Interviewer: Which surface of the target does the binder cover?

Designer: The target is a helix-turn-helix domain protein from the TACK group. The binder covers a helical face and the edge of a neighbouring strand, laying its first helix across the former and pairing its first strand with the latter. All structures and effects here come from a structural model, so they are plausible predictions that no measurement has confirmed.

Interviewer: The target sequence is: MYSKKEFNGYKICEALSLPTRVRILQELIKAYPNKLTVSKLQEKTSEPRMTIWFHLEKLREANLAVLNCSGKGFRAATKALTIRFNGNGVHLEETE

The starting binder, our first reference, is: SEERRRRDERNLRPLLRVLLELAKRQGASDRELRRRERVYRRLIEEKRNGNTVEITLERGSITVRADGIVVALERPN

Co-folded model of the target and the binder:
């Protein structure tokens, strides 16, 4: 049994505990594999730039978003994410 | 175990509340929000009964399932 999967699922649930952060992730998944800038996310969400930056960092820390190598945008880490609650903890499945 | 079921419920409830709030922000009517709240309450009961609940985010959609039954589709259209 990989406790790493359970830990990742917990971090993901925590990262998705705020509506604004879920909305940002939705926009990133919608754009996958393309990246979105903070400015573009601000246009889509109507949130302040500092709020967008804060949430993107939380998503990156949870491995749900990846910062472009040039630092000019974020993309979702995967094109689909399934969170399963099956009695053995929270599990993450990535779909490629 | 009962401890794992409690942990699953603890993680699931806030996520479902977030989904309701997001739907509200995206313009869902009070009637639609009440409908979704009833469905989500049923999902919590299914989890308490030991059934699997899944939440899928794909192409801007959020899908919630219990035992293979799709109970909500939330798409930006």
């Amino acid at each position: 049994m990989y406790s790493k999967k359970e830990f990742n699922g917990y971090k993901i649930c925590e990262a998705l505990s705020l509506p604004t952060r879920v909305r940002i992730l939705q926009e990133l998944i919608k754009a996958y594999p393309n990246k979105l800038t903070v400015s573009k996310l601000q246009e889509k969400t109507s949130e302040p730039r500092m709020t967008i930056w804060f949430h993107l960092e939380k998503l990156r820390e949870a491995n749900l978003a990846v910062l472009n190598c040039s630092g000019k945008g974020f993309r979702a880490a995967t094109k689909a994410l399934t969170i399963r609650f099956n009695g053995n903890g929270v599990h993450l499945e990535e779909t490629e | 175990s009962e401890e794992r079921r409690r942990r699953d419920e603890r993680n699931l409830r806030p996520l479902l509340r977030v989904l309701l709030e997001l739907a509200k922000r995206q313009g869902a009517s009070d009637r639609e929000l009440r409908r979704r709240e009833r469905v989500y309450r049923r999902l919590i009961e299914e989890k308490r009964n030991g059934n699997t609940v899944e939440i899928t985010l794909e192409r801007g959609s959020i899908t919630v399932r219990a035992d293979g039954i799709v109970v909500a589709l939330e798409r930006p259209n």

How would binding shift with aspartate in place of the binder's Leu22?

Designer: It would likely weaken. Leu22, on the first helix, rests against the target's Val22, whereas the mutant cannot be placed on the target reliably. A short, charged side chain probably sits poorly against that nonpolar patch. Leucine stays.

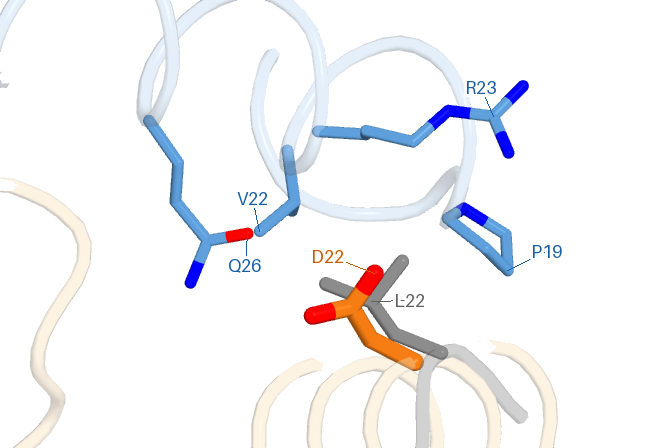
Aspartate (orange) in place of binder Leu22 (gray), with target Pro19, Val22, Arg23 and Gln26 in blue. The close-ups each come from a single predicted structure, whose polar contacts are dashed; the text follows the consensus of the predictions, so the two can differ.

Interviewer: Does leucine in place of Glu58 reduce the binder's hold?

Designer: No, the predicted hold is about the same. Either side chain at this strand position meets target Ala80. Binder Leu22 gains contacts while others with target Leu25 and Gln26 disappear, and the reference is unchanged.

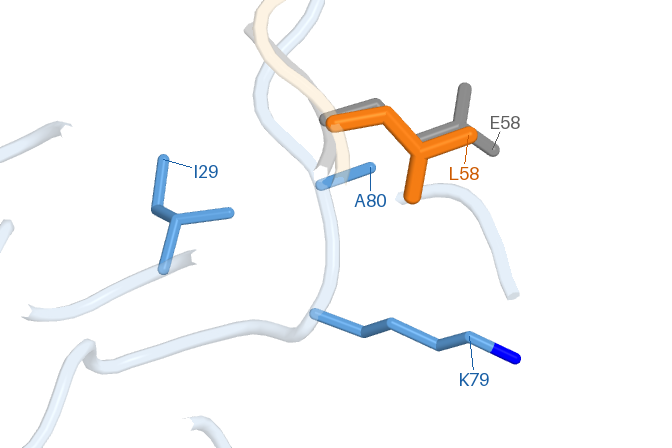
Leucine in place of binder Glu58, with target Ile29, Lys79 and Ala80.

Interviewer: Serine in place of the binder's Thr52 would impair recognition. True?

Designer: Not true; modelled recognition stays steady. This loop threonine lies against target Arg84 and Asn86, while serine only grazes Phe85 and Asn86. Threonine is retained, though its extra methyl group seems to add little.

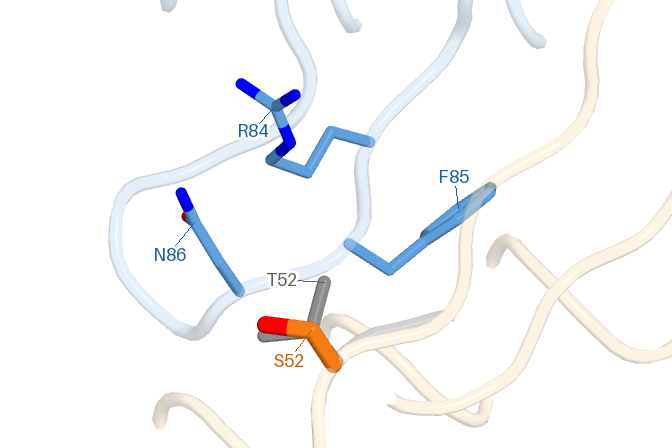
Serine in place of binder Thr52, with target Arg84, Phe85 and Asn86.

Interviewer: Does leucine in place of the binder's Lys47 improve binding?

Designer: Yes, predicted binding improves greatly. Lysine, on the second helix, hydrogen-bonds to the backbone of target Phe85; leucine instead nestles against Phe85 and Asn86. Binder Asp8 also shifts from target Phe85 toward Gly87 and Gly89. A nonpolar side chain probably suits this aromatic neighbourhood better than a charge that is costly to shield from water. This becomes the reference.

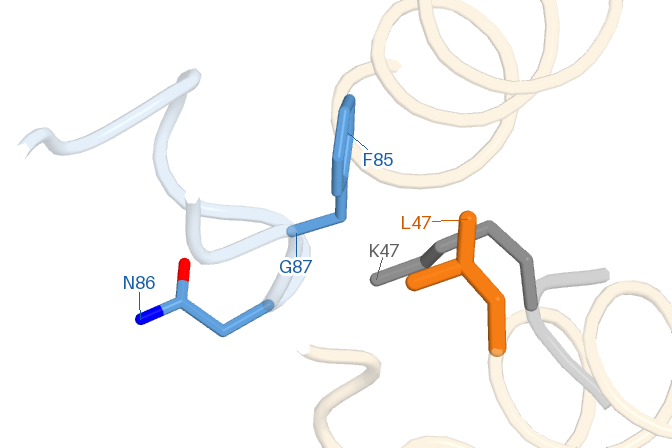
Leucine in place of binder Lys47, with target Phe85, Asn86 and Gly87.

Interviewer: How would binding shift if the binder took glutamine in place of Glu21?

Designer: It would probably not shift. Both residues lean on target Pro19 from the first helix, suggesting that the charge matters little to this contact. Glutamate stays.

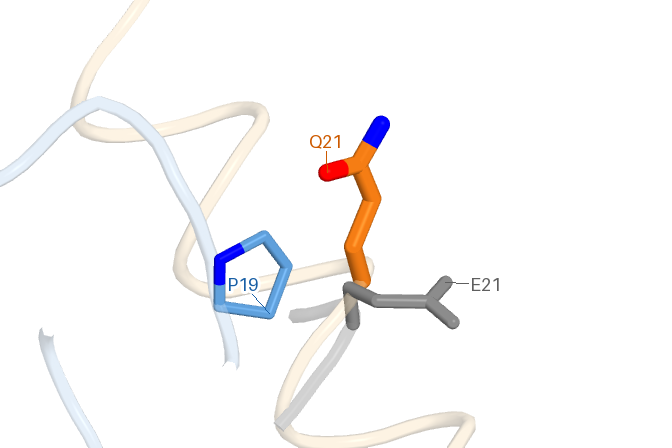
Glutamine in place of binder Glu21, beside target Pro19.

Interviewer: Does arginine in place of Ser61 loosen the binder's hold?

Designer: No, the computed hold is essentially unaffected. Neither residue makes lasting contact with the target from this position on the second strand, so the added charge has no evident partner there. The reference stands.

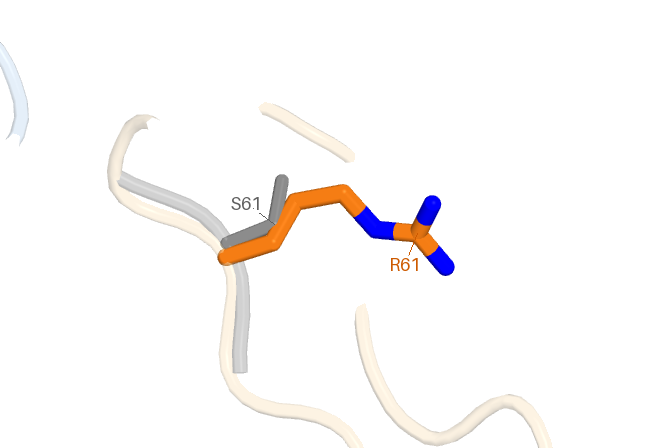
Arginine in place of binder Ser61, with no target residue near enough to draw.

Interviewer: Aspartate in place of the binder's Glu54 would impair recognition. Is that so?

Designer: No, recognition is predicted to hold steady. The shorter acid still lies against Thr82 and Arg84 on the target's strand and preserves the salt bridge to Arg84. Either length appears to reach, and glutamate remains.

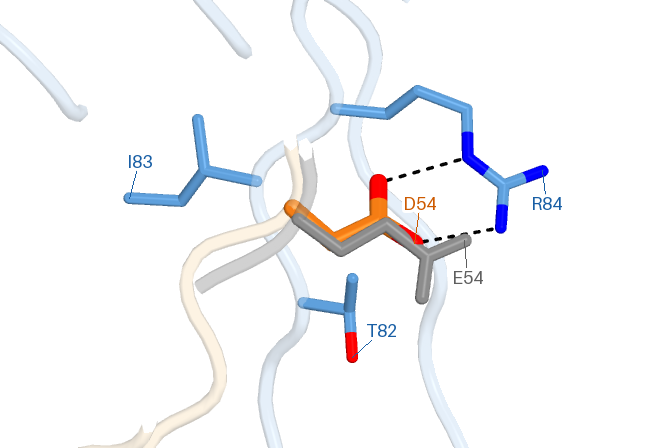
Aspartate in place of binder Glu54, with target Thr82, Ile83 and Arg84.

Interviewer: Does tryptophan in place of the binder's Val18 improve binding?

Designer: No, it makes predicted binding far worse. Valine, on the first helix, fits against target Ser17, Leu18, Pro19 and Val22. With tryptophan, no dependable arrangement of the complex emerges. The likely reason is that its large double ring cannot fit where valine does, so valine is kept.

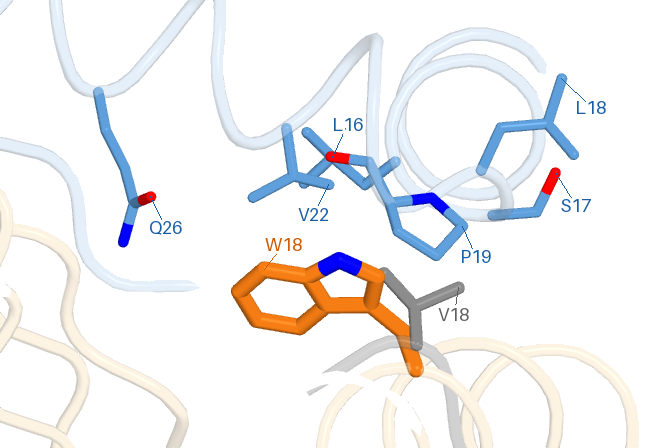
Tryptophan in place of binder Val18, with target residues including Ser17, Leu18, Pro19 and Val22.

Interviewer: How would binding respond to isoleucine in place of the binder's Leu57?

Designer: It would probably strengthen. This strand residue keeps its backbone hydrogen bond to target Leu81 and its contact with Ile29, while trading packing against Leu25 for Leu81. Isoleucine branches close to the backbone, which favors strands and may improve the fit. Although hydrogen bonds to target Thr20 and Gln26 are lost elsewhere, the mutation joins Leu47 in the reference.

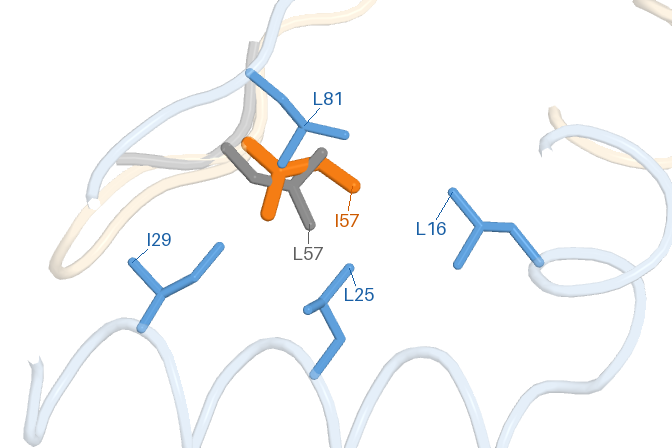
Isoleucine in place of binder Leu57, with target Leu16, Leu25, Ile29 and Leu81.

Interviewer: Does lysine in place of Arg59 reduce the binder's hold?

Designer: No, the expected hold is much the same. Both positively charged residues merely brush target Ile29, Lys30 and Lys79 from a binder loop, so little seems to be at stake. Arginine stays.

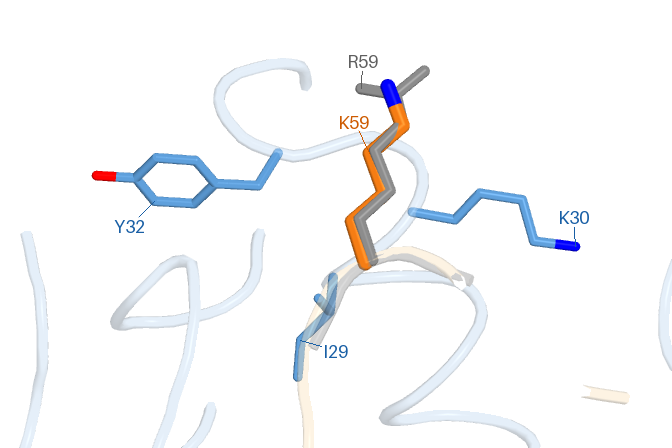
Lysine in place of binder Arg59, with target Ile29, Lys30 and Tyr32.

Interviewer: True or false: glutamine in place of the binder's Asn77 would impair recognition.

Designer: False; predicted recognition stays level. This is the end of the binder chain, where neither amide engages the target consistently. The mutation is not carried forward.

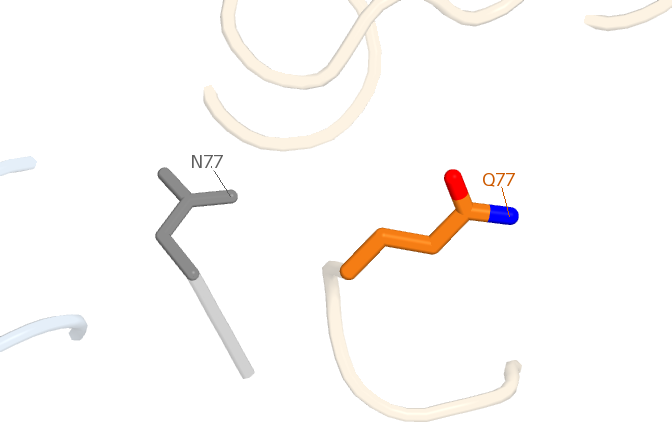
Glutamine in place of binder Asn77, with the old binder overlaid on the new pose and no target residue in drawing range.

Interviewer: Does alanine in place of the binder's Asn11 improve binding?

Designer: No, the prediction is roughly neutral. Asparagine, on the first helix, touches target Cys13 and Val90; alanine touches Tyr10 and Cys13. Binder Asp8 gains a hydrogen bond to target Tyr10, while binder Leu15 loses contact with target Phe85. These changes may offset each other, and asparagine remains.

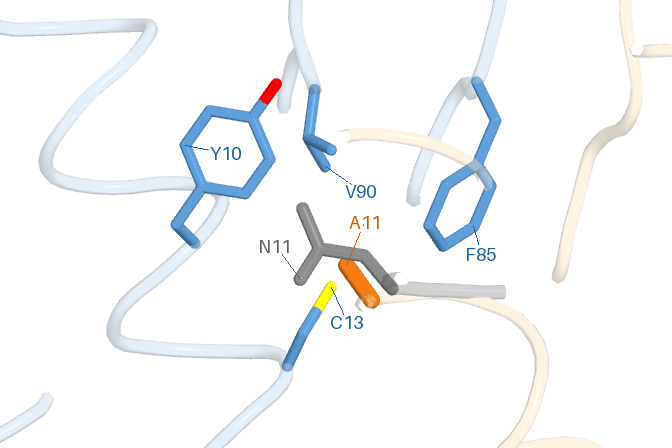
Alanine in place of binder Asn11, with target Tyr10, Cys13, Phe85 and Val90.

Interviewer: How would binding shift with tryptophan in place of the binder's Val53?

Designer: It would likely weaken sharply. The backbone hydrogen bond to target Phe85 survives, binder Ile57 loses its packing against target Leu81, and some contacts appear elsewhere. That hardly explains so large a drop. The bulky ring may disturb how the strand sits within the binder, but this is conjecture. Valine stays.

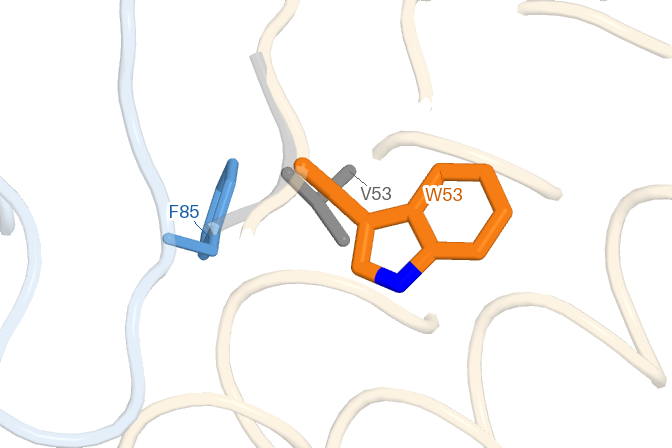
Tryptophan in place of binder Val53, beside target Phe85.

Interviewer: Does leucine in place of Glu21 weaken the binder's hold?

Designer: No, the modelled hold is about equal. Leucine meets target Pro19 just as glutamate and glutamine do, so this contact appears indifferent to polarity. The reference is unchanged.

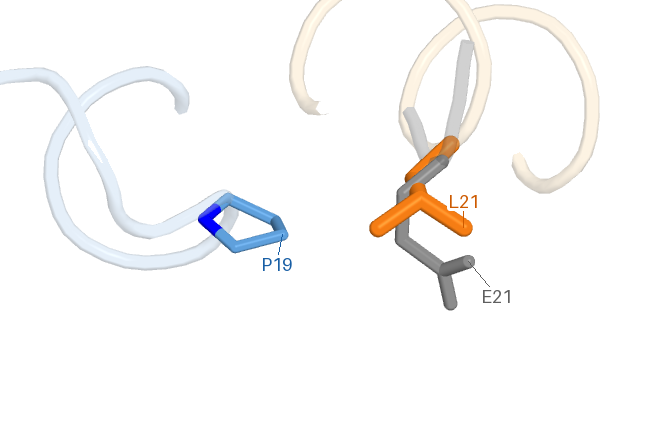
Leucine in place of binder Glu21, beside target Pro19.

Interviewer: Alanine in place of the binder's Ile57 would impair recognition. True?

Designer: True, predicted recognition is severely impaired. Alanine keeps the backbone hydrogen bond to target Leu81 but gives up the packing against Ile29 and Leu81. Strand pairing alone seems insufficient here: the position apparently needs enough nonpolar bulk to fill the space between the target's helix and strand. Isoleucine is retained.

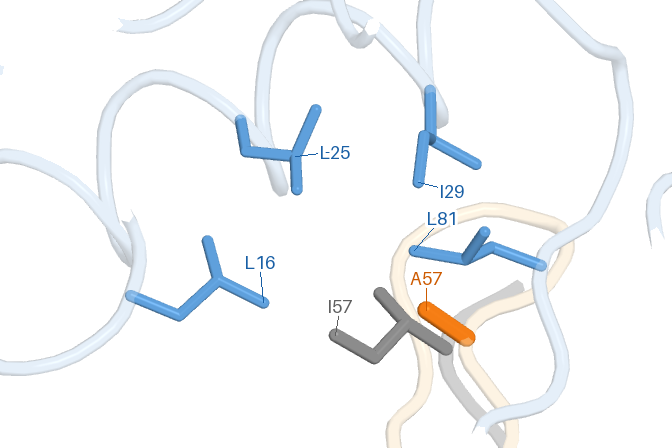
Alanine in place of binder Ile57, with target Leu16, Leu25, Ile29 and Leu81.

Interviewer: Does leucine in place of the binder's Asp8 improve binding?

Designer: No, the computed effect is roughly neutral. From the first helix, aspartate hydrogen-bonds to the backbone of target Gly87 and Gly89. Leucine's side chain cannot, but it rests against Asn86 and Gly89 in that loop, which may compensate. Aspartate stays.

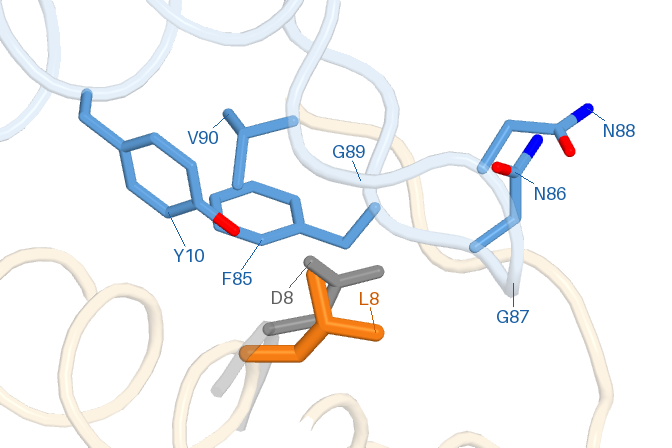
Leucine in place of binder Asp8, with target Tyr10 and Phe85 through Val90.

Interviewer: How would binding change with tyrosine in place of the binder's Leu22?

Designer: It would probably not change. Tyrosine keeps the contact with target Val22 and exchanges Pro19 for Arg23. Together with the aspartate trial, this suggests that the position needs a sizeable nonpolar surface but accepts different shapes. The reference keeps leucine.

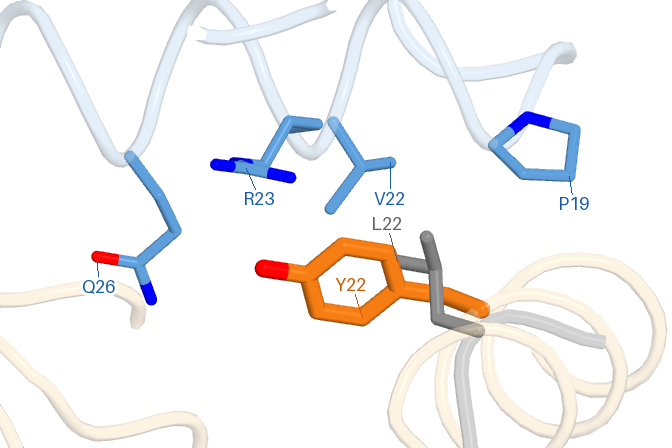
Tyrosine in place of binder Leu22, with target Pro19, Val22, Arg23 and Gln26.

Interviewer: Does tyrosine in place of Asn77 reduce the binder's hold?

Designer: No, the predicted hold is essentially unaffected. Like the amides, an aromatic ring at the chain's end finds no stable partner on the target. Asparagine remains.

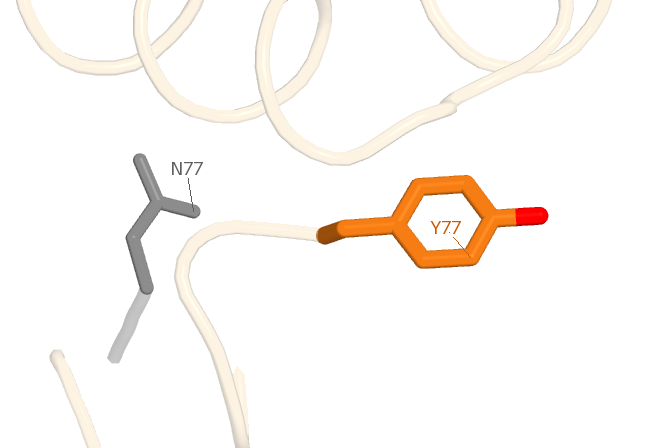
Tyrosine in place of binder Asn77, with the old binder overlaid on the new pose and no target residue in drawing range.

Interviewer: Phenylalanine in place of the binder's Arg75 would impair recognition. True?

Designer: Not true; recognition is predicted to improve. The loop arginine has no persistent target contact, whereas phenylalanine lies against target Gln26 and its backbone hydrogen-bonds to Lys30. The backbones of binder Glu58 and Gly60 also gain hydrogen bonds to Gln26, and binder Ile57 reaches target Leu25, though Glu58 leaves target Ala80. The ring may help seat these loops against the target's helix. This becomes the reference.

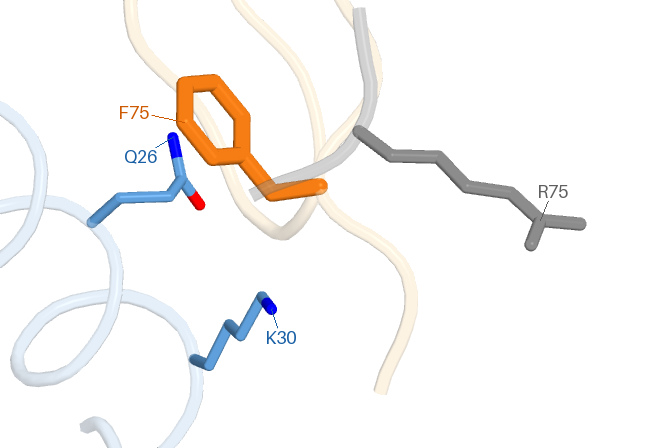
Phenylalanine in place of binder Arg75, with target Gln26 and Lys30.

Interviewer: Which design is best overall?

Designer: The one combining leucine in place of Lys47, isoleucine in place of Leu57 and phenylalanine in place of Arg75. Its predicted binding is far better than the starting binder's, and its interface is modelled with confidence.

Its sequence is: SEERRRRDERNLRPLLRVLLELAKRQGASDRELRRRERVYRRLIEELRNGNTVEITIERGSITVRADGIVVALEFPN

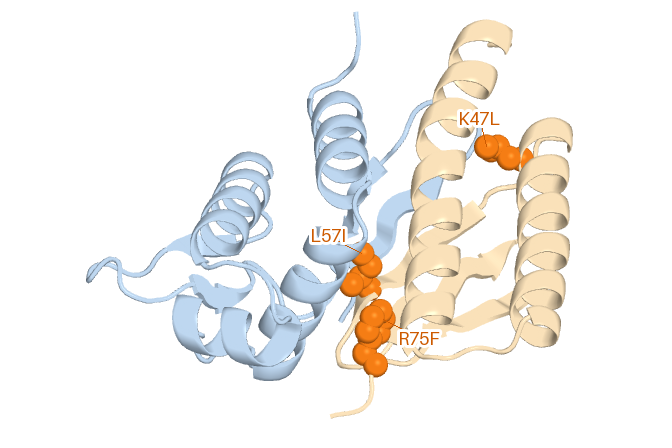
The whole final complex, with the target pale blue, the binder pale orange and side chains that differ from the start as orange spheres.

Interviewer: What does this target want from a binder?

Designer: The predictions favor a paired strand flanked by well-fitted nonpolar side chains. Binder Val53, Ile55 and Ile57 make backbone hydrogen bonds with target Phe85, Ile83 and Leu81. At binder position 57, isoleucine does better than leucine and far better than alanine. Target Phe85 is surrounded by binder Leu12, Leu15, Ile55 and Leu47, with leucine strongly preferred to lysine at 47.

On the helical face, the predictions favor compact valine at binder position 18, leucine or tyrosine at 22 against target Val22, and phenylalanine at 75 against target Gln26. The mutations tried at binder positions 8, 11, 21, 52, 54, 58, 59, 61 and 77 make little predicted difference, even where they touch the target. The changes to avoid in the binder are tryptophan at 18 or 53, aspartate at 22, and trimming 57 to alanine.